# Edits to a nanobody against a plant Cdc24 OB domain-containing protein

The target is the cell division control protein 24 OB domain-containing protein from Pentapetalae.

Target sequence: MQKILAWSDKFLAWHFGRALKTLLKLQGIGVRMEEICRVWLDQIEHCHVNTRFSHAVCGHFANETPCGFKCNFCHCNCDAEVMRTFHLKITIADESTKIFAWCTGQTATELLQISPDEFNVLSEEEQVMYPSSLESERFMVAILNCKRQGYGAGEDPTLENEGVSWEITRALKCE

Starting nanobody, numbered sequentially along the chain: QVQLVESGGGLVQPGRSLRLSCAASGYTGSIRYAAWYRQAPGKQRELVASIINKRYPTYADSVKGRFTISRDNGKNTVYLQMNSLKPEDTAVYYCNVGVRKYWGQGTQVTVSS

Computed backbone of the complex, before any changes:
């Protein structure tokens, strides 16, 4: 209750204290600027829903080994505490336009309205069909212009180098 | 305090039909995922059918074409229509709402001559 109230209070303050922007108006905001939009998920059948194990302490990718999980960042010996996390790339839309965005972690869980562990238990057929269950849902989202230029010289260009510059950092289902 | 109550089980002859119902109470919002599982004596509980939202059913191969999962609009009730029942369908059937989250007490279905 307390954690939910604190988180909800901050999001509600954004809701009441800041004007909503249309997705079209995001095109002009500066790098690292964040705006609140009312959106729905679009092109749901092409949604990229992936899960991975992340180290519970630091959030980095953890590999499963025969003796347990090993965090690639902390260099723990096979006893890392992990949580399953989403890595999501989606199209969101409003009346003005659509944008392609990414999100991870708890925000992705809130958009999908299913935990990563629950999603992983679904059959392959169920996983393919699950995103369609969200077709009528509406969300308030915080969208960050993150301009991914950190993939310059020496960066991996295989991360869907269409320049995904929009991150969904917070999400709340509209009632 | 979500509670699921199954009904509609019983003893029937092979080739007959039964309709199982699962009423959800204390559940806020719309049911997004619902499923029926079954467990025969000495076997592990297995998925029989699931439905995502109101439109996207899936079925185990052993029941495809004979069983139909559905939902009632506005009542948070899940159904399993079981046609052409076989002795192999004998089991306790469990309602599940939310991916393995909420479970009913189970209802016995026995298909026997």
């Amino acid at each position: 209750m307390q954690k939910i109230l604190a988180w909800s209070d901050k999001f509600l303050a954004w809701h009441f204290g800041r004007a909503l922007k249309t997705l079209l108006k995001l095109q002009g905001i500066g790098v690292r600027m964040e705006e609140i939009c009312r959106v729905w998920l679009d092109q749901i059948e092409h949604c990229h829903v992936n899960t991975r194990f992340s180290h519970a302490v630091c959030g980095h990718f953890a590999n499963e080994t025969p003796c347990g999980f090993k965090c690639n960042f902390c260099h723990c010996n096979c006893d890392a505490e992990v949580m399953r996390t989403f890595h999501l790339k989606i199209t969101i839309a409003d009346e003005s336009t659509k944008i392609f965005a990414w999100c991870t972690g708890q925000t992705a869980t809130e958009l999908l309205q299913i935990s990563p562990d629950e999603f992983n238990v679904l059959s392959e057929e169920e996983q393919v069909m699950y995103p369609s269950s969200l077709e009528s849902e509406r969300f308030m989202v915080a969208i960050l212009n993150c301009k991914r230029q950190g993939y310059g010289a020496g960066e991996d260009p295989t991360l869907e180098n269409e320049g995904v510059s929009w991150e969904i950092t917070r999400a709340l289902k509209c009632e | 305090q979500v509670q699921l109550v199954e009904s509609g089980g019983g003893l029937v002859q092979p080739g007959r039909s039964l309709r199982l119902s699962c009423a959800a109470s204390g559940y806020t919002g719309s049911i997004r995922y619902a499923a029926w599982y079954r467990q025969a004596p000495g076997k592990q509980r297995e998925l029989v059918a699931s439905i995502i939202n109101k439109r996207y059913p899936t079925y185990a191969d052993s029941v495809k074409g004979r069983f139909t999962i559905s939902r009632d609009n506005g009542k948070n009730t899940v159904y399993l229509q079981m046609n052409s029942l076989k002795p192999e369908d004998t089991a306790v059937y469990y309602c599940n709402v939310g991916v393995r989250k909420y479970w009913g007490q189970g209802t016995q279905v026995t298909v026997s001559s």

All structures and binding outcomes described here are computed predictions, not measurements.

1. Arg55Lys, in the binder's CDR2, leaves predicted binding about the same. Arginine forms a salt bridge with target Glu135, and lysine keeps it, so either positive side chain appears to serve. The starting design remains the best design so far.

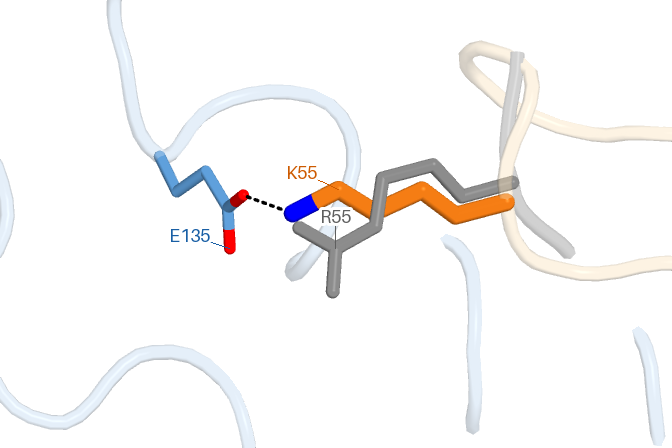
Arg55Lys beside target Glu135, with the old side chain in gray, the new one in orange and target residues in blue. The close-ups each come from a single predicted structure, whose polar contacts are dashed; some don't hold up in repeat predictions, and the text doesn't count them.

2. With Ser50Asp+Ile52Val in CDR2, the nanobody is predicted to bind much more weakly. Ser50 hydrogen-bonds to target Glu126, while Ile52 rests against target Glu126, Met129, Tyr130 and Ser133. The variant cannot be placed reliably. Aspartate may repel Glu126 and valine may fill the space less well, but the two effects cannot be separated. Neither edit is kept.

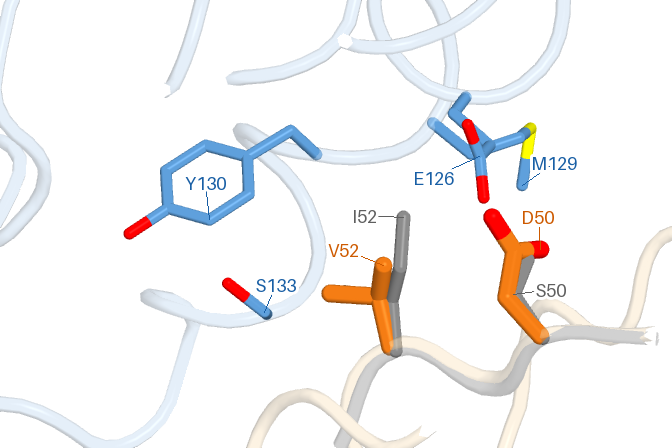
Ser50Asp+Ile52Val laid onto the earlier pose, near target Glu126, Met129, Tyr130 and Ser133.

3. Arg32Gln, in CDR1, makes little difference to predicted binding. Arginine hydrogen-bonds to target Ser133 and pairs with Glu137, but also lies near the like charge of Lys173. Glutamine instead touches and hydrogen-bonds to target Gln113, and binder Asn53 gains a bond to the Ser133 backbone. Gains and losses seem to balance, and the edit is set aside.

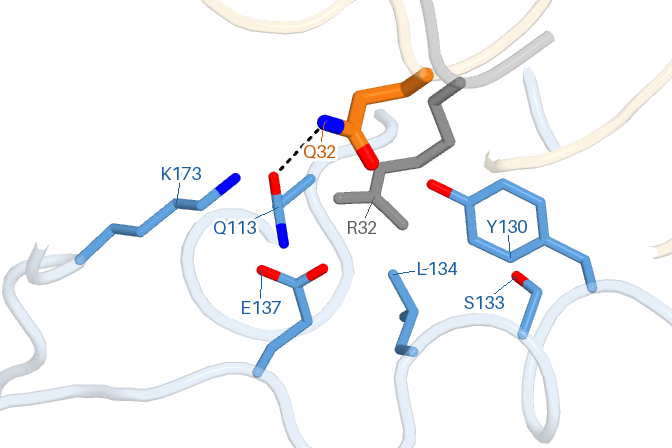
Arg32Gln among target Gln113, Ser133, Glu137 and Lys173.

4. The CDR3 variant Val99Tyr is predicted to bind far more weakly and is dropped. Valine nestles against target Ile114, Glu118 and Leu122, a largely nonpolar patch. With tyrosine, no dependable arrangement emerges, plausibly because the ring is too large for this spot.

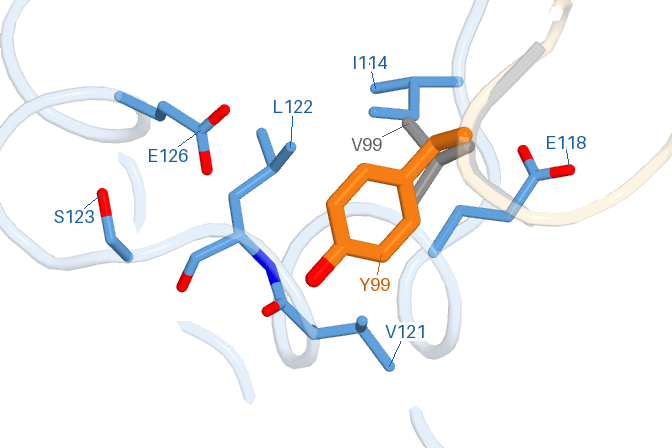
Val99Tyr laid onto the earlier pose, near target Ile114, Glu118 and Leu122.

5. Asn53Tyr, in CDR2, gives a design predicted to bind much more weakly. Asparagine lies against target Ser133, whereas the tyrosine variant has no trustworthy placement. A bulky ring may not fit so close to the target helix, and Asn53 stays.

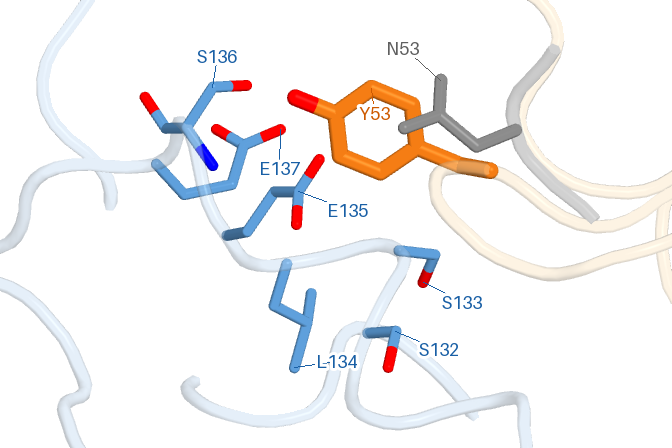
Asn53Tyr laid onto the earlier pose, near target Ser133, Glu135 and Glu137.

6. After Tyr56Arg, also in CDR2, the nanobody is predicted to bind far more weakly. Tyrosine covers target Met129 and Ser132, and the modelled complex becomes uncertain without it. A flexible, charged chain is probably a poor substitute for an aromatic face against methionine. The edit is discarded.

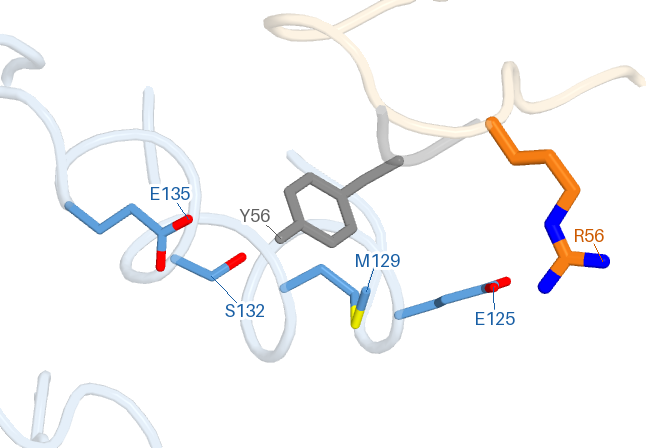
Tyr56Arg near target Glu125, Met129, Ser132 and Glu135.

7. The Arg32Ile+Arg55Lys design is predicted to bind more tightly. Ile32 gives up arginine's contacts with target Ser133 and Glu137, avoids the charge repulsion from Lys173, and settles against Gln113 and Tyr130. Lys55 trades the Glu135 salt bridge for contact with Ser133 and hydrogen bonds to the backbones of both residues. Binder Asn53 now bonds to the Ser133 backbone and to Glu137, while binder Tyr56 shifts from Ser132 to Ser133. Since Arg55Lys alone changed little, the gain probably comes from Ile32, though it may need Lys55 alongside. Both edits are carried forward.

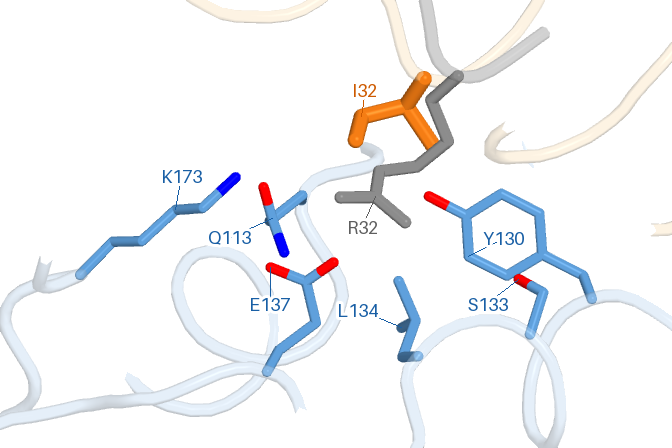
The Arg32Ile edit among target Gln113, Tyr130, Ser133, Glu137 and Lys173.

8. Pro57Thr, in CDR2, yields a nanobody predicted to bind more tightly than the best design so far, and it is kept. Neither residue makes lasting contact with the target, but neighbouring Tyr56 gains a hydrogen bond to target Ser132. Removing proline's backbone constraint may let the loop sit better.

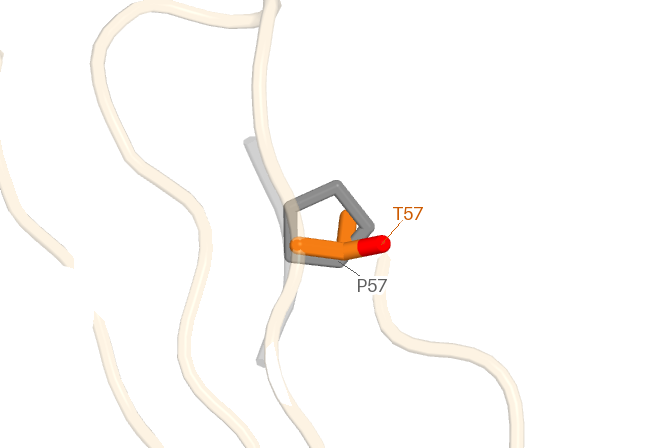
Pro57Thr, with no target residue close enough to be drawn.

9. Predicted binding is essentially unchanged by Ser30Thr in CDR1. Serine has no persistent partner in this design, and threonine only grazes target Lys173. Binder Lys55 loses its bonds to the Ser133 and Glu135 backbones without evident cost. The edit is not adopted.

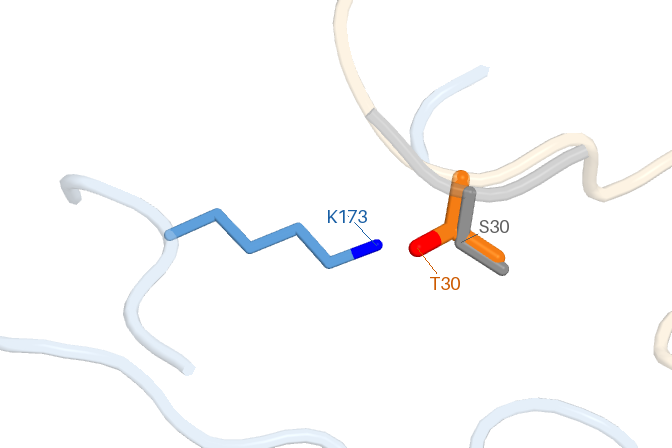
Ser30Thr beside target Lys173.

10. With Asn53Ser, the design is predicted to bind more weakly. Asparagine bridges the target's Ser133 backbone and Glu137, whereas the shorter serine merely brushes Ser133. Binder Tyr33 also loses its packing against Glu126, and Lys55 its hold on Ser133. The amide's reach seems to help organize the surrounding contacts, so Asn53 is retained.

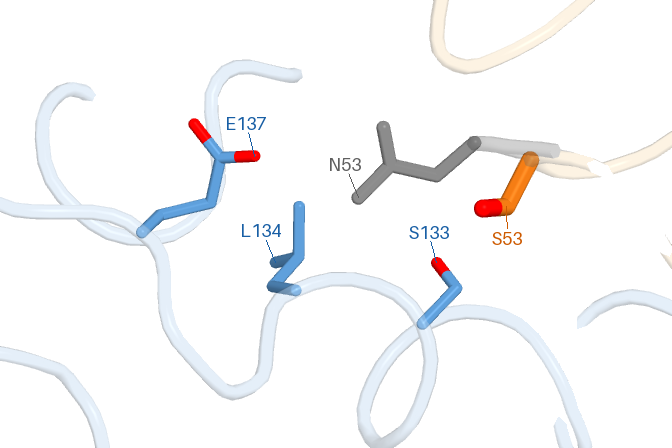
Asn53Ser near target Ser133, Leu134 and Glu137.

11. Tyr33Ser, in CDR1, is predicted to make the nanobody bind much more weakly. Tyrosine lies against target Leu122 and Glu126 and hydrogen-bonds to the latter. The serine variant finds no convincing position, presumably because it keeps a hydroxyl but lacks the ring's surface and reach. Tyr33 stays.

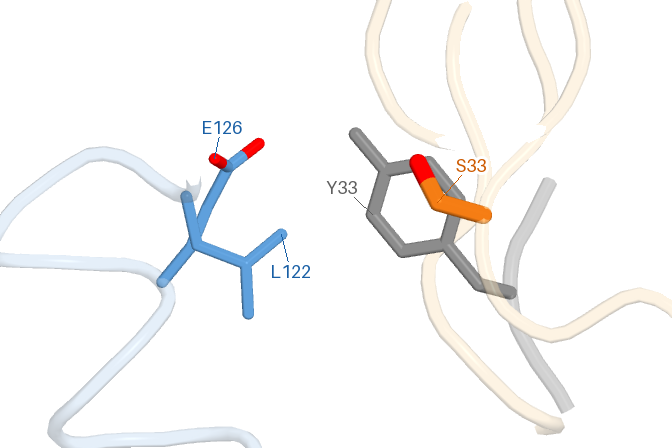
Tyr33Ser near target Leu122 and Glu126.

12. The Lys55Gly variant is predicted to bind more weakly. Glycine keeps none of lysine's contacts with target Ser133 and Glu135. Binder Asn53 exchanges its bonds to the Ser133 backbone and Glu137 for one to the Ser133 side chain, and replaces Ile32 against Tyr130. Binder Arg100 gains a bond to the target's Val121 backbone, apparently too little to compensate. A long side chain seems useful at position 55, and the edit is dropped.

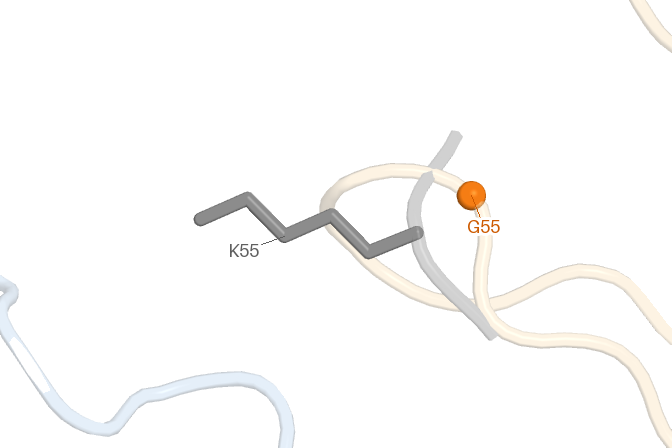
Lys55Gly with the old binder laid onto the new pose and no target residue close enough to be drawn.

13. Ala34Met, in CDR1, produces a design predicted to bind more tightly, which becomes the best design so far. Neither alanine nor methionine steadily touches the target, so contacts do not explain the gain. Better internal support for the loop is one possibility.

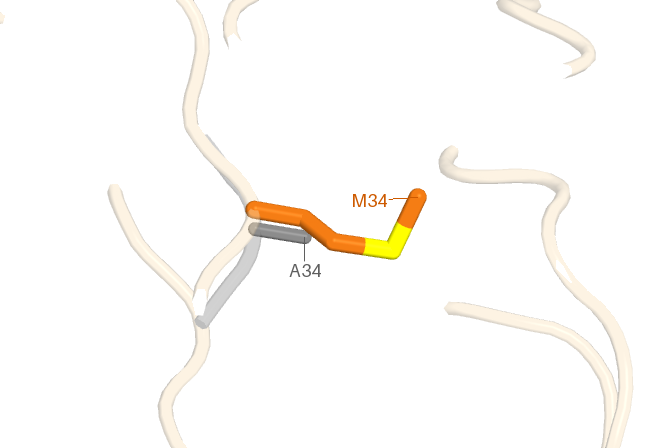
Ala34Met, with no target residue close enough to be drawn.

14. With Ile32Thr+Asn53Lys, the nanobody is predicted to bind far more weakly. The pair replaces the isoleucine against target Gln113 and Tyr130 and the asparagine linking Ser133 to Glu137, and leaves the binding mode unresolved. Earlier results make position 53 a suspect, but neither edit is isolated and neither is kept.

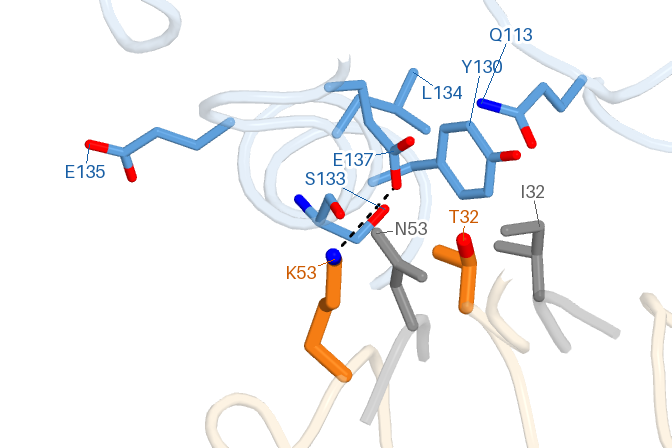
Ile32Thr+Asn53Lys near target Gln113, Tyr130, Ser133 and Glu137.

15. Ser30Thr, now in the Met34 background, again leaves predicted binding about level. Here serine hydrogen-bonds to target Lys173, while threonine makes only glancing contact. That bond therefore appears to contribute little, and serine remains.

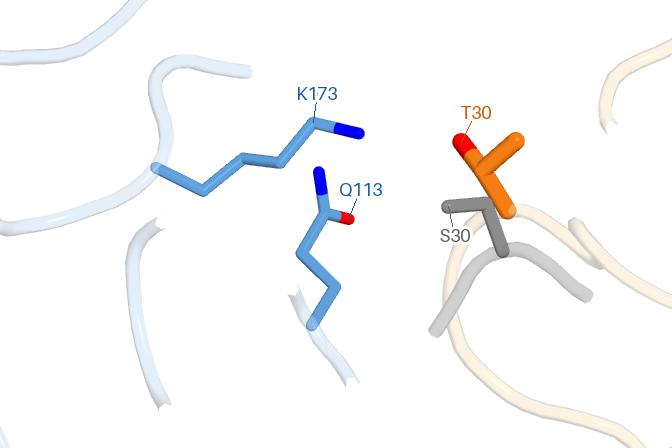
Ser30Thr near target Gln113 and Lys173.

16. The Tyr33Trp+Ile52Val design is predicted to bind much more weakly. Both original residues press on target Glu126, with Tyr33 also reaching Leu122 and Ile52 reaching Tyr130. No reliable complex is obtained. Tryptophan is bulkier and lacks tyrosine's hydroxyl, while valine is shorter than isoleucine; either could be responsible, and both are discarded.

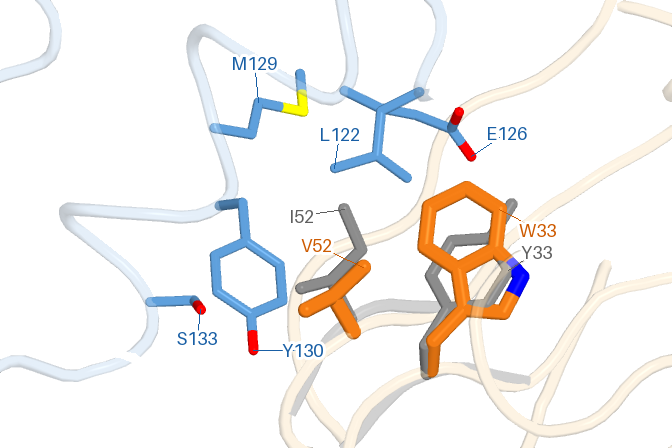
Tyr33Trp+Ile52Val laid onto the earlier pose, near target Leu122, Glu126 and Tyr130.

17. Asn53Glu+Val99Tyr gives a nanobody predicted to bind far more weakly, and it is set aside. Its position on the target is uncertain. Glutamate would put a negative charge where asparagine bonds to target Glu137, and tyrosine may crowd target Ile114, Glu118 and Leu122. Val99Tyr alone was already very costly, so the effect of Glu53 is unknown.

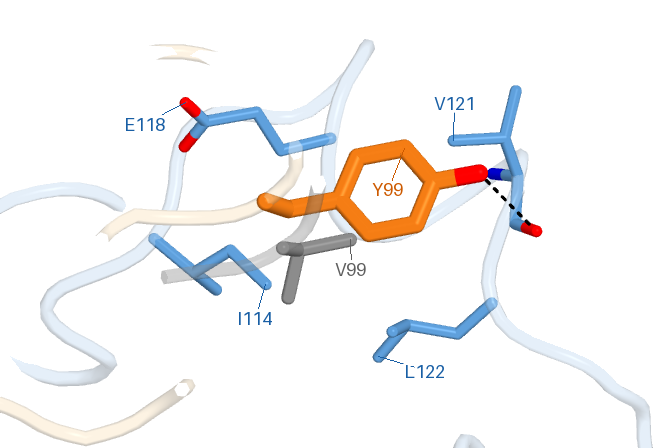
The Val99Tyr edit near target Ile114, Glu118, Val121 and Leu122.

18. With Ile52Trp+Tyr56Ser, the design is predicted to bind much more weakly. Ile52 fits against target Glu126 and Tyr130, and Tyr56 covers Met129, Ser132 and Ser133. The variant cannot be positioned with confidence. Crowding at position 52 or loss of the ring at 56 could each explain this, and neither edit is retained.

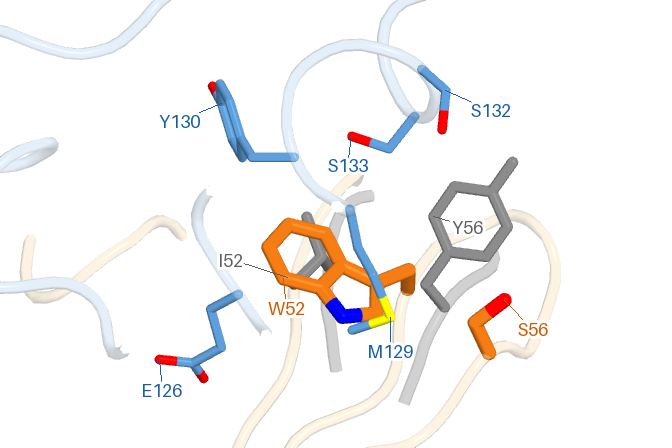
Ile52Trp+Tyr56Ser near target Glu126, Met129, Tyr130, Ser132 and Ser133.

The best design overall is that of trial 13, carrying Arg32Ile+Ala34Met+Arg55Lys+Pro57Thr. It is predicted to bind much more tightly than the starting nanobody, and its interface is modelled with confidence.

Final sequence: QVQLVESGGGLVQPGRSLRLSCAASGYTGSIIYMAWYRQAPGKQRELVASIINKKYTTYADSVKGRFTISRDNGKNTVYLQMNSLKPEDTAVYYCNVGVRKYWGQGTQVTVSS

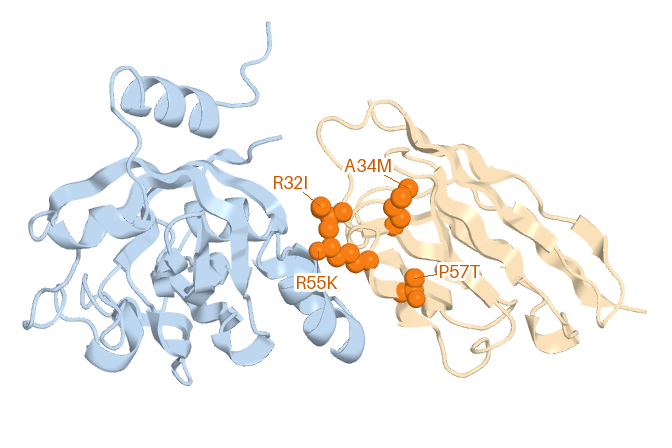
The final complex, with the target in pale blue, the binder in pale orange and side chains that differ from the start as orange spheres.

The predictions favor a binder that fits closely along the target's largely helical surface from Glu118 to Ser133. Target Glu126 is central, accepting hydrogen bonds from binder Tyr33 and Ser50, with Ile52 alongside. Positions 50 and 52 were changed only in paired edits, so their individual needs remain uncertain. Tyrosine is favored at binder position 33 against Leu122 and at 56 against Met129, and compact valine at 99 against Ile114 and Leu122. Binder Thr58 and Arg100 add contacts that were not tested.

Around target Tyr130 to Glu137, the predictions favor nonpolar isoleucine at binder position 32, asparagine at 53 to bridge Ser133 and Glu137, and a long, positive side chain at 55. Away from direct contact, methionine at 34 and threonine at 57 are preferred, while position 30 accepts serine or threonine. The predictions argue against large rings at 53 and 99, serine at 33 or 53, glycine at 55 and arginine at 56. Negative charges facing target Glu126 or Glu137 are also best avoided, although that advice rests on chemistry and paired edits alone.